The target was leukocyte cysteine proteinase inhibitor 1-like, from Hemitrygon akajei.

Target sequence: MEANRTPIWSDPKEADASVQMIADKVRDVVEKMIRATVAIYRANIYRKQDHPDMTGTMYLIKVDIGVPTNYLHMEVYVPHDSESSESILLSVVENYKSKDTLDSLV

Starting nanobody, numbered sequentially along the chain: QVQLVESGGGLVQAGGSLRLSCAASGNIPSQYNMGWYRQTPGSQRELVATILIDIRRNAGNTNYVDSVKGRFTISGDNAKNTVYLQMSSLKPEDTAVYYCNLGQYRGGPGGYEYYWGQGTQVTVSS

This is the structural model for those sequences.
């Protein structure tokens, strides 16, 4: 089947309270996937995508965990129809540096 | 490249069960997200169930959309690079084309890649 390589992600923006809330909802899963608990967990920069073929919004979020050589880049899916405020972690990759830009997690 | 082959769709009565499978081949990364999305004519694809796997960390997590929780179960067979969706207590509103997806992290420029299967029709009659 075809790969979908569309560059429809927004430009990076500083995370606000709403993006922090999205990141917070997947924090337990993030800690499970990286096999660690963290004391600092602050959304820094994000990009988002409202893909025309998918219900909901995709977020790429750079998260500061208090280690300059270990920022997280994560992809989170938020369904539009979710009154439950559900956030679904799709990917999380460690070991980014503070200055690393958000590229797509692909 | 990654290729996905779905199977297991069909016609079933409400309350019945189906088992979908999706076999992946090609260059599969150590961390990947596989699962199913579904689509009806005139609508966007909806996430149904996914499994996130990190082979190197031996970690994983499953997710379901609320409407299928308790009825659908996603599972994987890493030796066969295959993911299964066990669908139980099917309802007419579950009728859709079900697409297998693999999300692949590549890093760098070029963006996030999704690989889509061709889809398998699931039809639930009342």
């Amino acid at each position: 089947m075809e790969a979908n390589r569309t560059p429809i992600w927004s430009d990076p923006k500083e995370a606000d309270a709403s993006v922090q809330m999205i990141a917070d909802k997947v924090r337990d899963v993030v800690e499970k996937m990286i096999r660690a608990t963290v004391a600092i967990y602050r959304a820094n920069i994000y990009r988002k995508q409202d893909h025309p073929d998918m219900t909901g919004t995709m977020y790429l979020i750079k998260v500061d965990i208090g280690v300059p050589t270990n920022y997280l880049h994560m992809e989170v899916y938020v369904p539009h129809d979710s009154e439950s405020s559900e956030s679904i972690l799709l990917s999380v990759v460690e070991n980014y540096k503070s200055k690393d830009t958000l590229d797509s997690l692909v | 490249q990654v290729q996905l082959v779905e199977s297991g769709g069909g016609l079933v009565q409400a309350g019945g069960s189906l088992r979908l499978s999706c076999a992946a081949s090609g260059n599969i990364p150590s961390q990947y997200n596989m699962g199913w999305y579904r689509q009806t004519p005139g609508s966007q694809r909806e996430l149904v169930a996914t499994i996130l796997i990190d082979i190197r960390r031996n970690a994983g997590n499953t997710n379901y959309v609320d409407s299928v929780k308790g009825r659908f179960t996603i599972s994987g067979d890493n030796a066969k690079n295959t993911v299964y969706l066990q669908m139980s207590s099917l309802k007419p509103e579950d009728t859709a084309v079900y697409y297998c997806n693999l999300g692949q992290y590549r890093g760098g420029p070029g963006g996030y890649e999704y690989y889509w299967g061709q889809g398998t029709q699931v039809t639930v009659s009342s």

All structures and mutation effects described here were predicted by a computational model rather than measured.

The first design, I55L+R106S, left predicted binding essentially unchanged, and the starting nanobody remained the running best. Neither isoleucine nor leucine at binder position 55, in CDR2, made a steady contact. In CDR3, R106 had formed a backbone-to-backbone hydrogen bond with target V106, whereas serine only grazed target L105. That bond appeared dispensable.

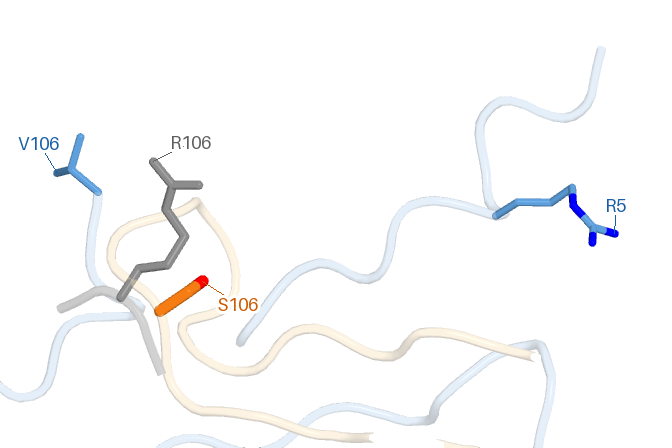
R106S near target R5 and V106, with the old side chain in gray, the new one in orange and target residues in blue. Only one of the repeated predictions is pictured each time, with dashes for its possible hydrogen bonds; only those that persist from model to model count as bonds in the text.

L52P+G108D ranked far worse. Binder L52, in CDR2, had packed against target M33, L89, L90 and S91, a mostly hydrophobic patch, while G108 in CDR3 had brushed target D103. The model could not place the variant with confidence. Proline may have distorted CDR2, or the new aspartate may have been repelled by D103.

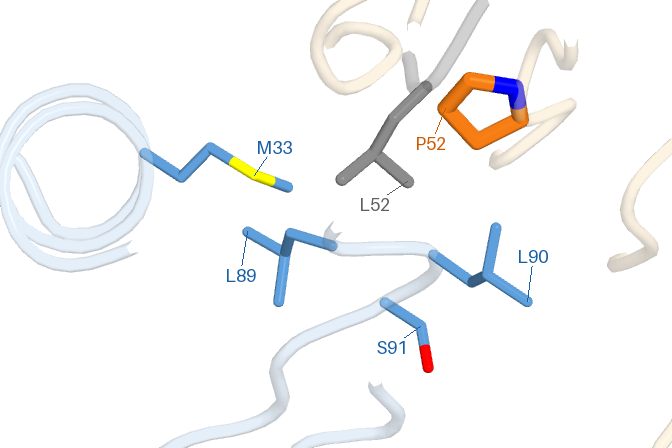
L52P beside target M33, L89, L90 and S91.

With A59Y+Y105Q, the nanobody was less likely to bind, by the model. Y105 in CDR3 had packed on target V93, L105 and V106 and hydrogen-bonded to Y96, but glutamine held no steady contact. In CDR2, tyrosine at 59 kept the alanine's contact with target M33 and added K32, while binder N58, G60 and N61 lost their hydrogen bonds. Either the missing aromatic ring or a crowded CDR2 could have been responsible.

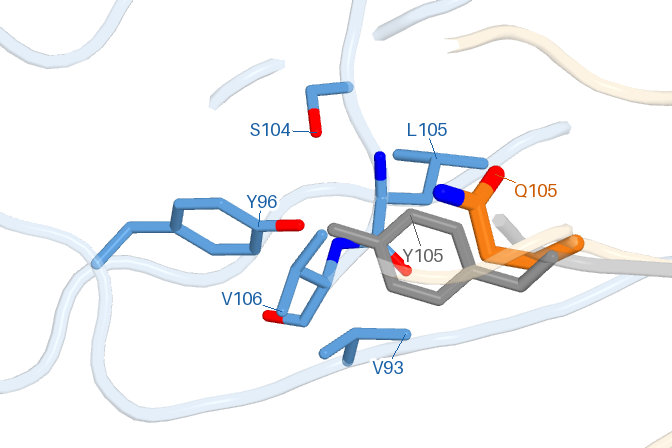
Y105Q with target V93, Y96, S104, L105 and V106.

G110N+G111S ranked about level with the running best. These CDR3 glycines had only skimmed the target, G110 at R5 and G111 at S104 and V106, and their polar replacements found no lasting partner. Binder Y105 traded target V93 for L60, suggesting that the loop could shift at little cost.

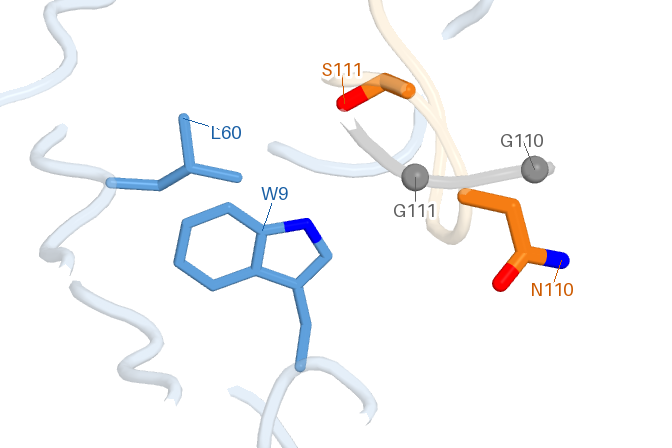
G110N+G111S near target W9 and L60, with the old binder laid onto the new pose.

Q31S+L52R was predicted to weaken binding greatly. Q31 in CDR1 had hydrogen-bonded to the backbone of target V92, which the shorter serine might not reach. Arginine at 52 brought a charge to the position that had faced target M33, L89 and L90. Both were plausible liabilities, but no reliable complex emerged to distinguish them.

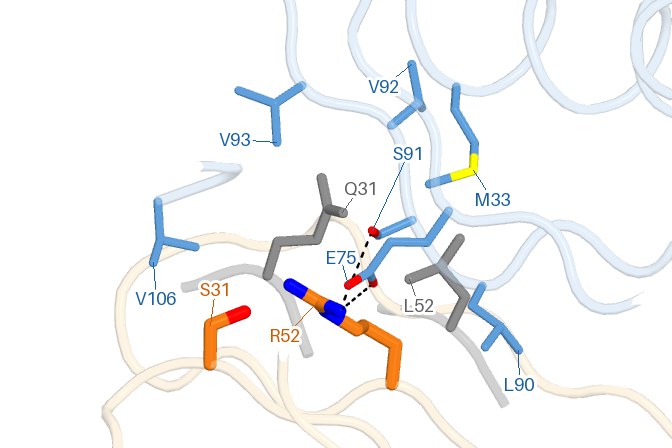
Q31S+L52R with target M33, L90, S91 and V92 among the surrounding residues.

Predicted binding was sharply reduced by D54L+Y115T, and the model found no convincing arrangement of the two chains. D54 in CDR2 had made only glancing contact with target M33, and Y115 in CDR3 had rested on target A3. Such modest contacts did not explain so large a loss, though either residue might have supported the shape of its loop.

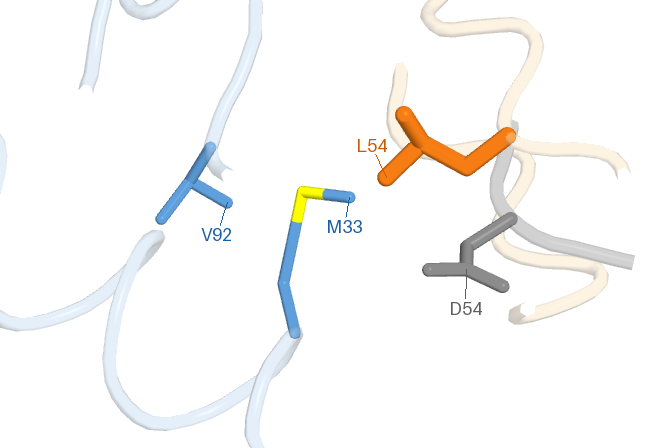
D54L near target M33 and V92.

G111S+Y114R made no appreciable difference to predicted binding. Serine at 111 now packed on target L105, where glycine had scarcely met the surface. Y114 in CDR3 had packed on target M58, hydrogen-bonded to E75 and paired its backbone with N4. Arginine lost the N4 bond but kept M58 and formed a salt bridge with E75. This acidic residue seemed to accept either kind of partner.

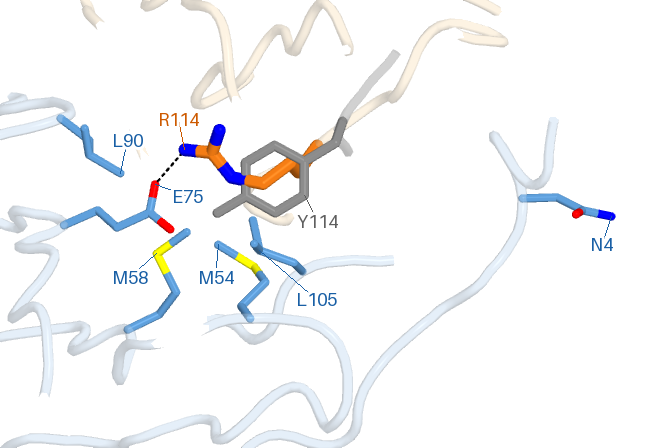
Y114R with target N4, M58 and E75 among the nearby residues.

R57K+Y112P ranked higher and became the running best. In CDR2, lysine preserved the arginine's hydrogen bonds to target I34 and R35 and its salt bridge with E94, and added packing on R35. In CDR3, Y112 had lain against target E75 and L105, whereas proline lay against E75 and L60. Binder Y105 also gained target L60 and H73, including a hydrogen bond to the latter. The smaller residue at 112 may have let the loop settle better, although the lysine could also have contributed.

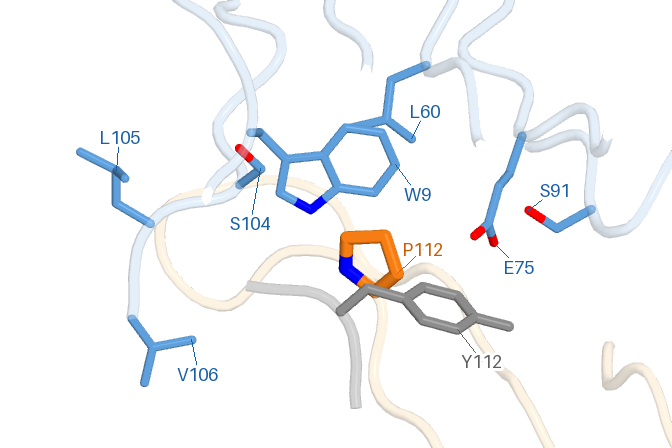
Y112P with nearby target residues, including W9, L60, E75 and L105.

L52F+I53L left the nanobody much less likely to bind, by the model, and without a dependable placement on the target. Binder I53 had been only marginally in contact with target M33, while L52 had sat against M33, L89, L90 and S91. Both CDR2 replacements were hydrophobic, so the problem was probably shape, perhaps a ring too bulky for the leucine's site.

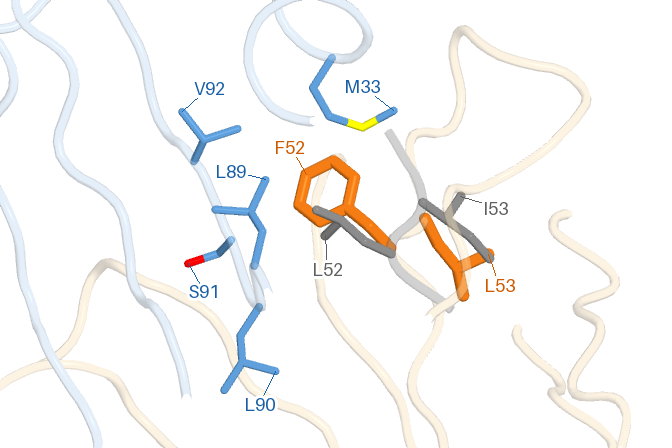
L52F+I53L beside target M33, L89, L90, S91 and V92.

L52M+P112Y ranked far lower. Methionine reached the same target residues as leucine, and the restored tyrosine kept the proline's contacts while adding target W9 and a hydrogen bond to E75. However, binder Q31, N33 and K57 lost their hydrogen bonds to the backbone of target V92, L90 and I34. Local gains had apparently come at the expense of the wider fit. Reversing Y112P may have contributed, but tyrosine had been tolerated in the starting design, which cast suspicion on the methionine.

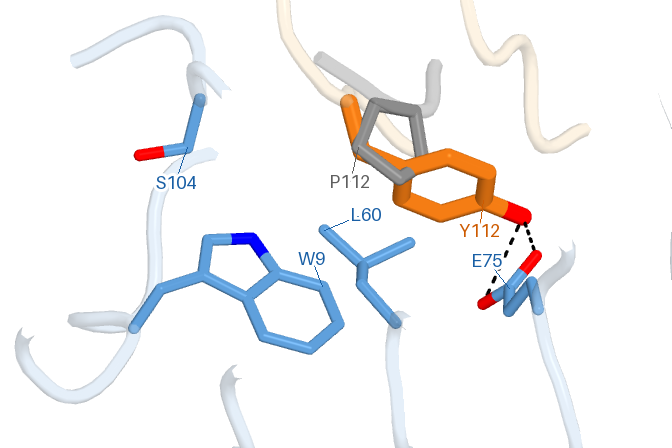
P112Y with target W9, L60, E75 and S104.

G111L+Y114H was predicted to strengthen binding, and both mutations were carried forward. Glycine at 111 had only grazed target D103 and S104, whereas leucine packed on W9 and D103. Histidine at 114 gave up the tyrosine's contact with target M58 but kept its packing and hydrogen bond with E75. The binder's framework residues Q44 and R45 also gained contacts with target D53 and T55. Covering the tryptophan with a hydrophobic side chain was a plausible source of the gain, though neither mutation was tested alone.

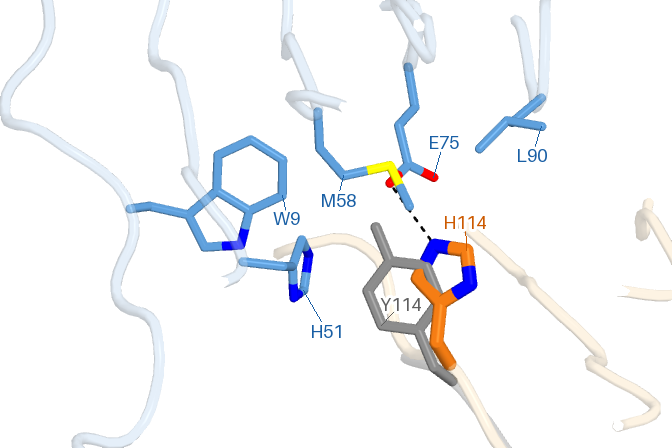
Y114H with target W9, H51, M58, E75 and L90.

Predicted binding improved with M34I+P112S, which became the new running best. Binder position 34, in CDR1, had no steady target contact before or after, so any effect there was presumably indirect. P112 had packed on target W9, L60 and E75, and serine exchanged that packing for a hydrogen bond to E75. Binder Y105 gained packing on target Y96 and a hydrogen bond to the backbone of L102, and T50 reached target I88. A small hydroxyl side chain may have satisfied the glutamate while leaving room for its neighbors.

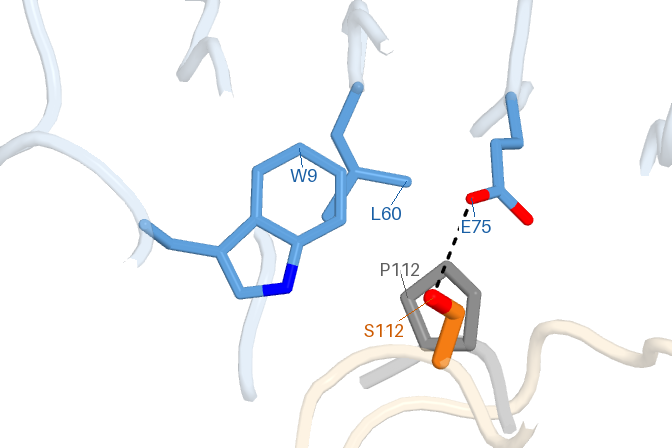
P112S near target W9, L60 and E75.

L52E+N58G ranked far worse, with no trustworthy model of the complex. Binder L52 had packed on target M33, L89 and L90, which offered a carboxylate little compensation for leaving water. N58 in CDR2 had bonded to target R35 through its backbone. Glycine could in principle do the same, but it might have loosened the loop.

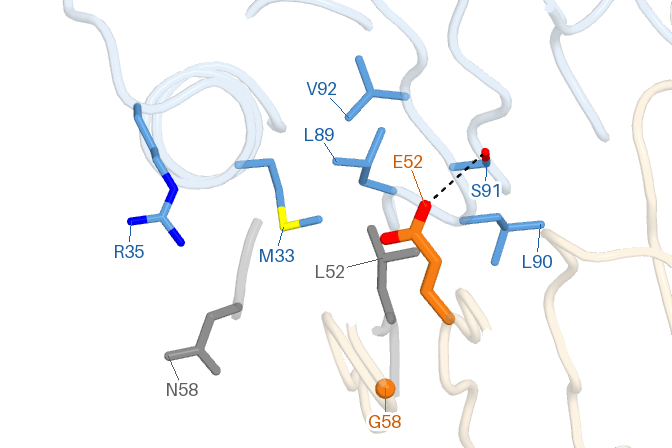
L52E+N58G with nearby target residues, including M33, R35, L89 and L90.

A large drop in predicted binding followed L111I+S112R. Binder L111 had by then nestled against target W9, R47, L60 and D103, but isoleucine, which branches closer to the backbone, merely brushed W9. Arginine replaced the serine's hydrogen bond to target E75 with a salt bridge, while binder Q44, T50 and Y105 each lost a contact. The charge pair evidently could not offset the lost packing or possible crowding at 112.

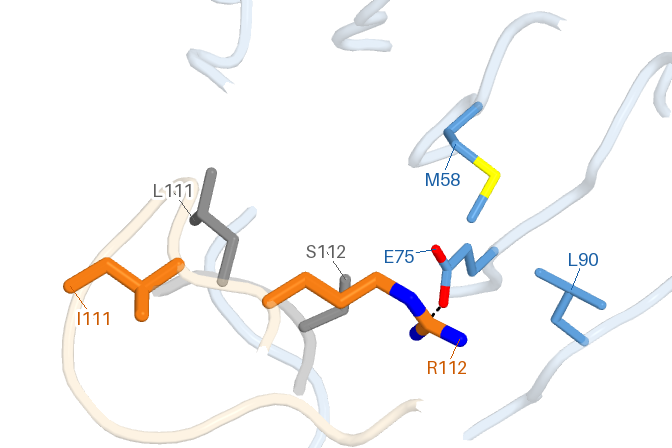
L111I+S112R near target M58, E75 and L90, with the old binder laid onto the new pose.

L52F+G107A was predicted to weaken binding severely, and the variant could not be positioned with any certainty. Binder L52 had packed on target M33, L89 and L90, while G107 in CDR3 had lightly contacted target L102 through L105. Alanine may have restricted that loop, but phenylalanine at 52 had now accompanied a large loss with different partner mutations, making it the likelier cause.

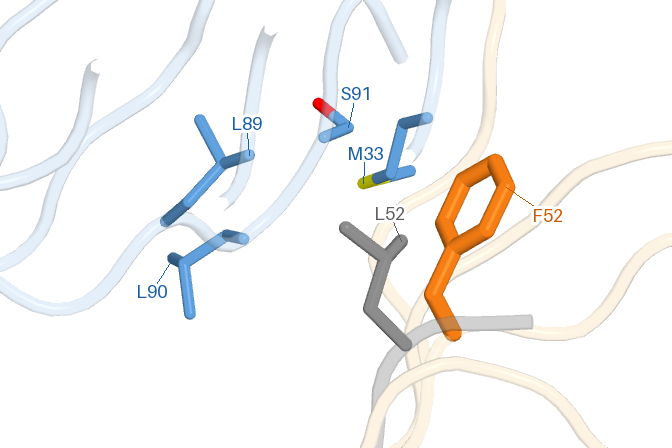
L52F beside target M33, L89, L90 and S91.

G107F+G108T ranked lower than the running best. Phenylalanine packed on target V93 and Y96, which G107 had not reached. However, threonine lost the backbone-to-backbone hydrogen bond that G108 had by then formed with target D103. Binder Y105 also lost its bonds to target S91 and L102, and L111 came away from W9. The glycines may have allowed a loop shape that larger residues could not maintain.

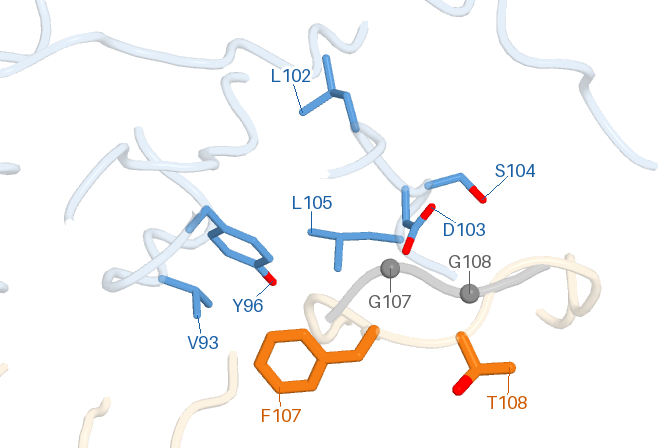
G107F+G108T with target V93, Y96 and L102 through L105.

By the model, L52R+G108S was far less likely to bind, and its placement was too uncertain to read contacts from. Arginine again replaced the leucine facing target M33, L89 and L90, while serine replaced the glycine bonded to target D103. The similar result of Q31S+L52R pointed toward the arginine, without clearing the serine.

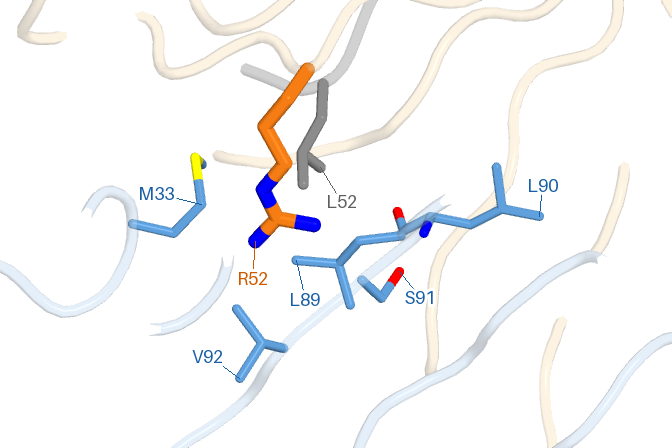
L52R near target M33 and L89 through V92, with the variant laid onto the earlier design's pose.

L52Y+L111F greatly reduced predicted binding. Phenylalanine at 111 retained the leucine's contacts with target W9, R47, L60 and D103. Tyrosine at 52 kept target M33 and touched S91 but lost L89 and L90. Binder Q31 and K57 also lost their hydrogen bonds to the target backbone, and T50 left target I88. This pattern suggested that the larger ring at 52 had pushed the surfaces apart.

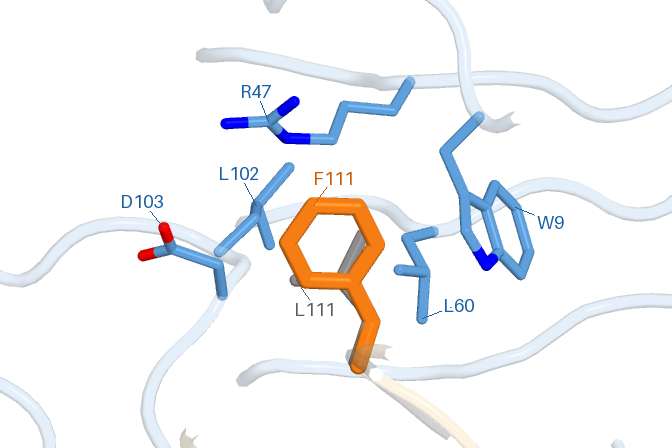
L111F with target W9, R47, L60, L102 and D103.

The best design overall was therefore the one reached with M34I+P112S. It differed from the start by M34I+R57K+G111L+Y112S+Y114H, ranked far higher, and had a confidently predicted interface.

Final sequence: QVQLVESGGGLVQAGGSLRLSCAASGNIPSQYNIGWYRQTPGSQRELVATILIDIRKNAGNTNYVDSVKGRFTISGDNAKNTVYLQMSSLKPEDTAVYYCNLGQYRGGPGLSEHYWGQGTQVTVSS

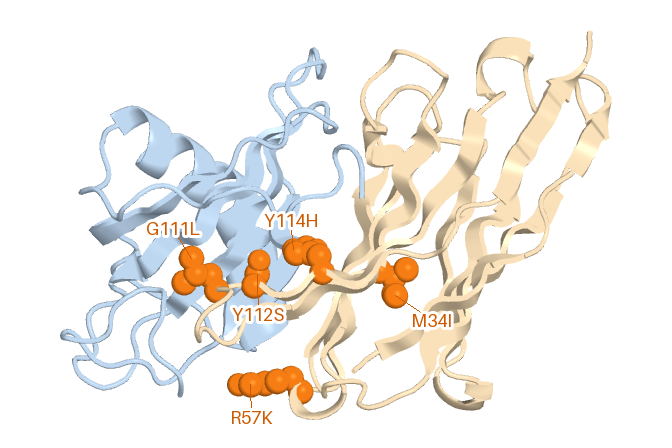
The whole final complex, with the target in pale blue, the binder in pale orange and side chains that differ from the start as orange spheres.

Taken together, the predictions favored leucine at binder position 52, against target M33, L89 and L90. Every design replacing it ranked far lower, whether with proline, methionine, a charged residue or an aromatic one, although each also carried another mutation. Around it, the favored designs kept hydrogen bonds from binder Q31 and N33 to the target backbone, a positive residue at 57 for target E94, and a small alanine at 59. The framework supplied contacts that were never varied, with binder Y37, Q44, R45 and W116 around target M54, and L47 on target Y77 and I88.

In CDR3, the predictions favored tyrosine at 105 against target L60, H73, V93 and Y96, glycines at 107 and 108, and leucine at 111 over target W9 and L60. Target E75 was best served by compact hydrogen-bond donors, serine at 112 and histidine at 114, while designs offering it an arginine salt bridge ranked no higher. The changes to avoid, by the model, were those that disturbed the leucines or glycines, or that added a local contact while breaking hydrogen bonds to the target's backbone elsewhere.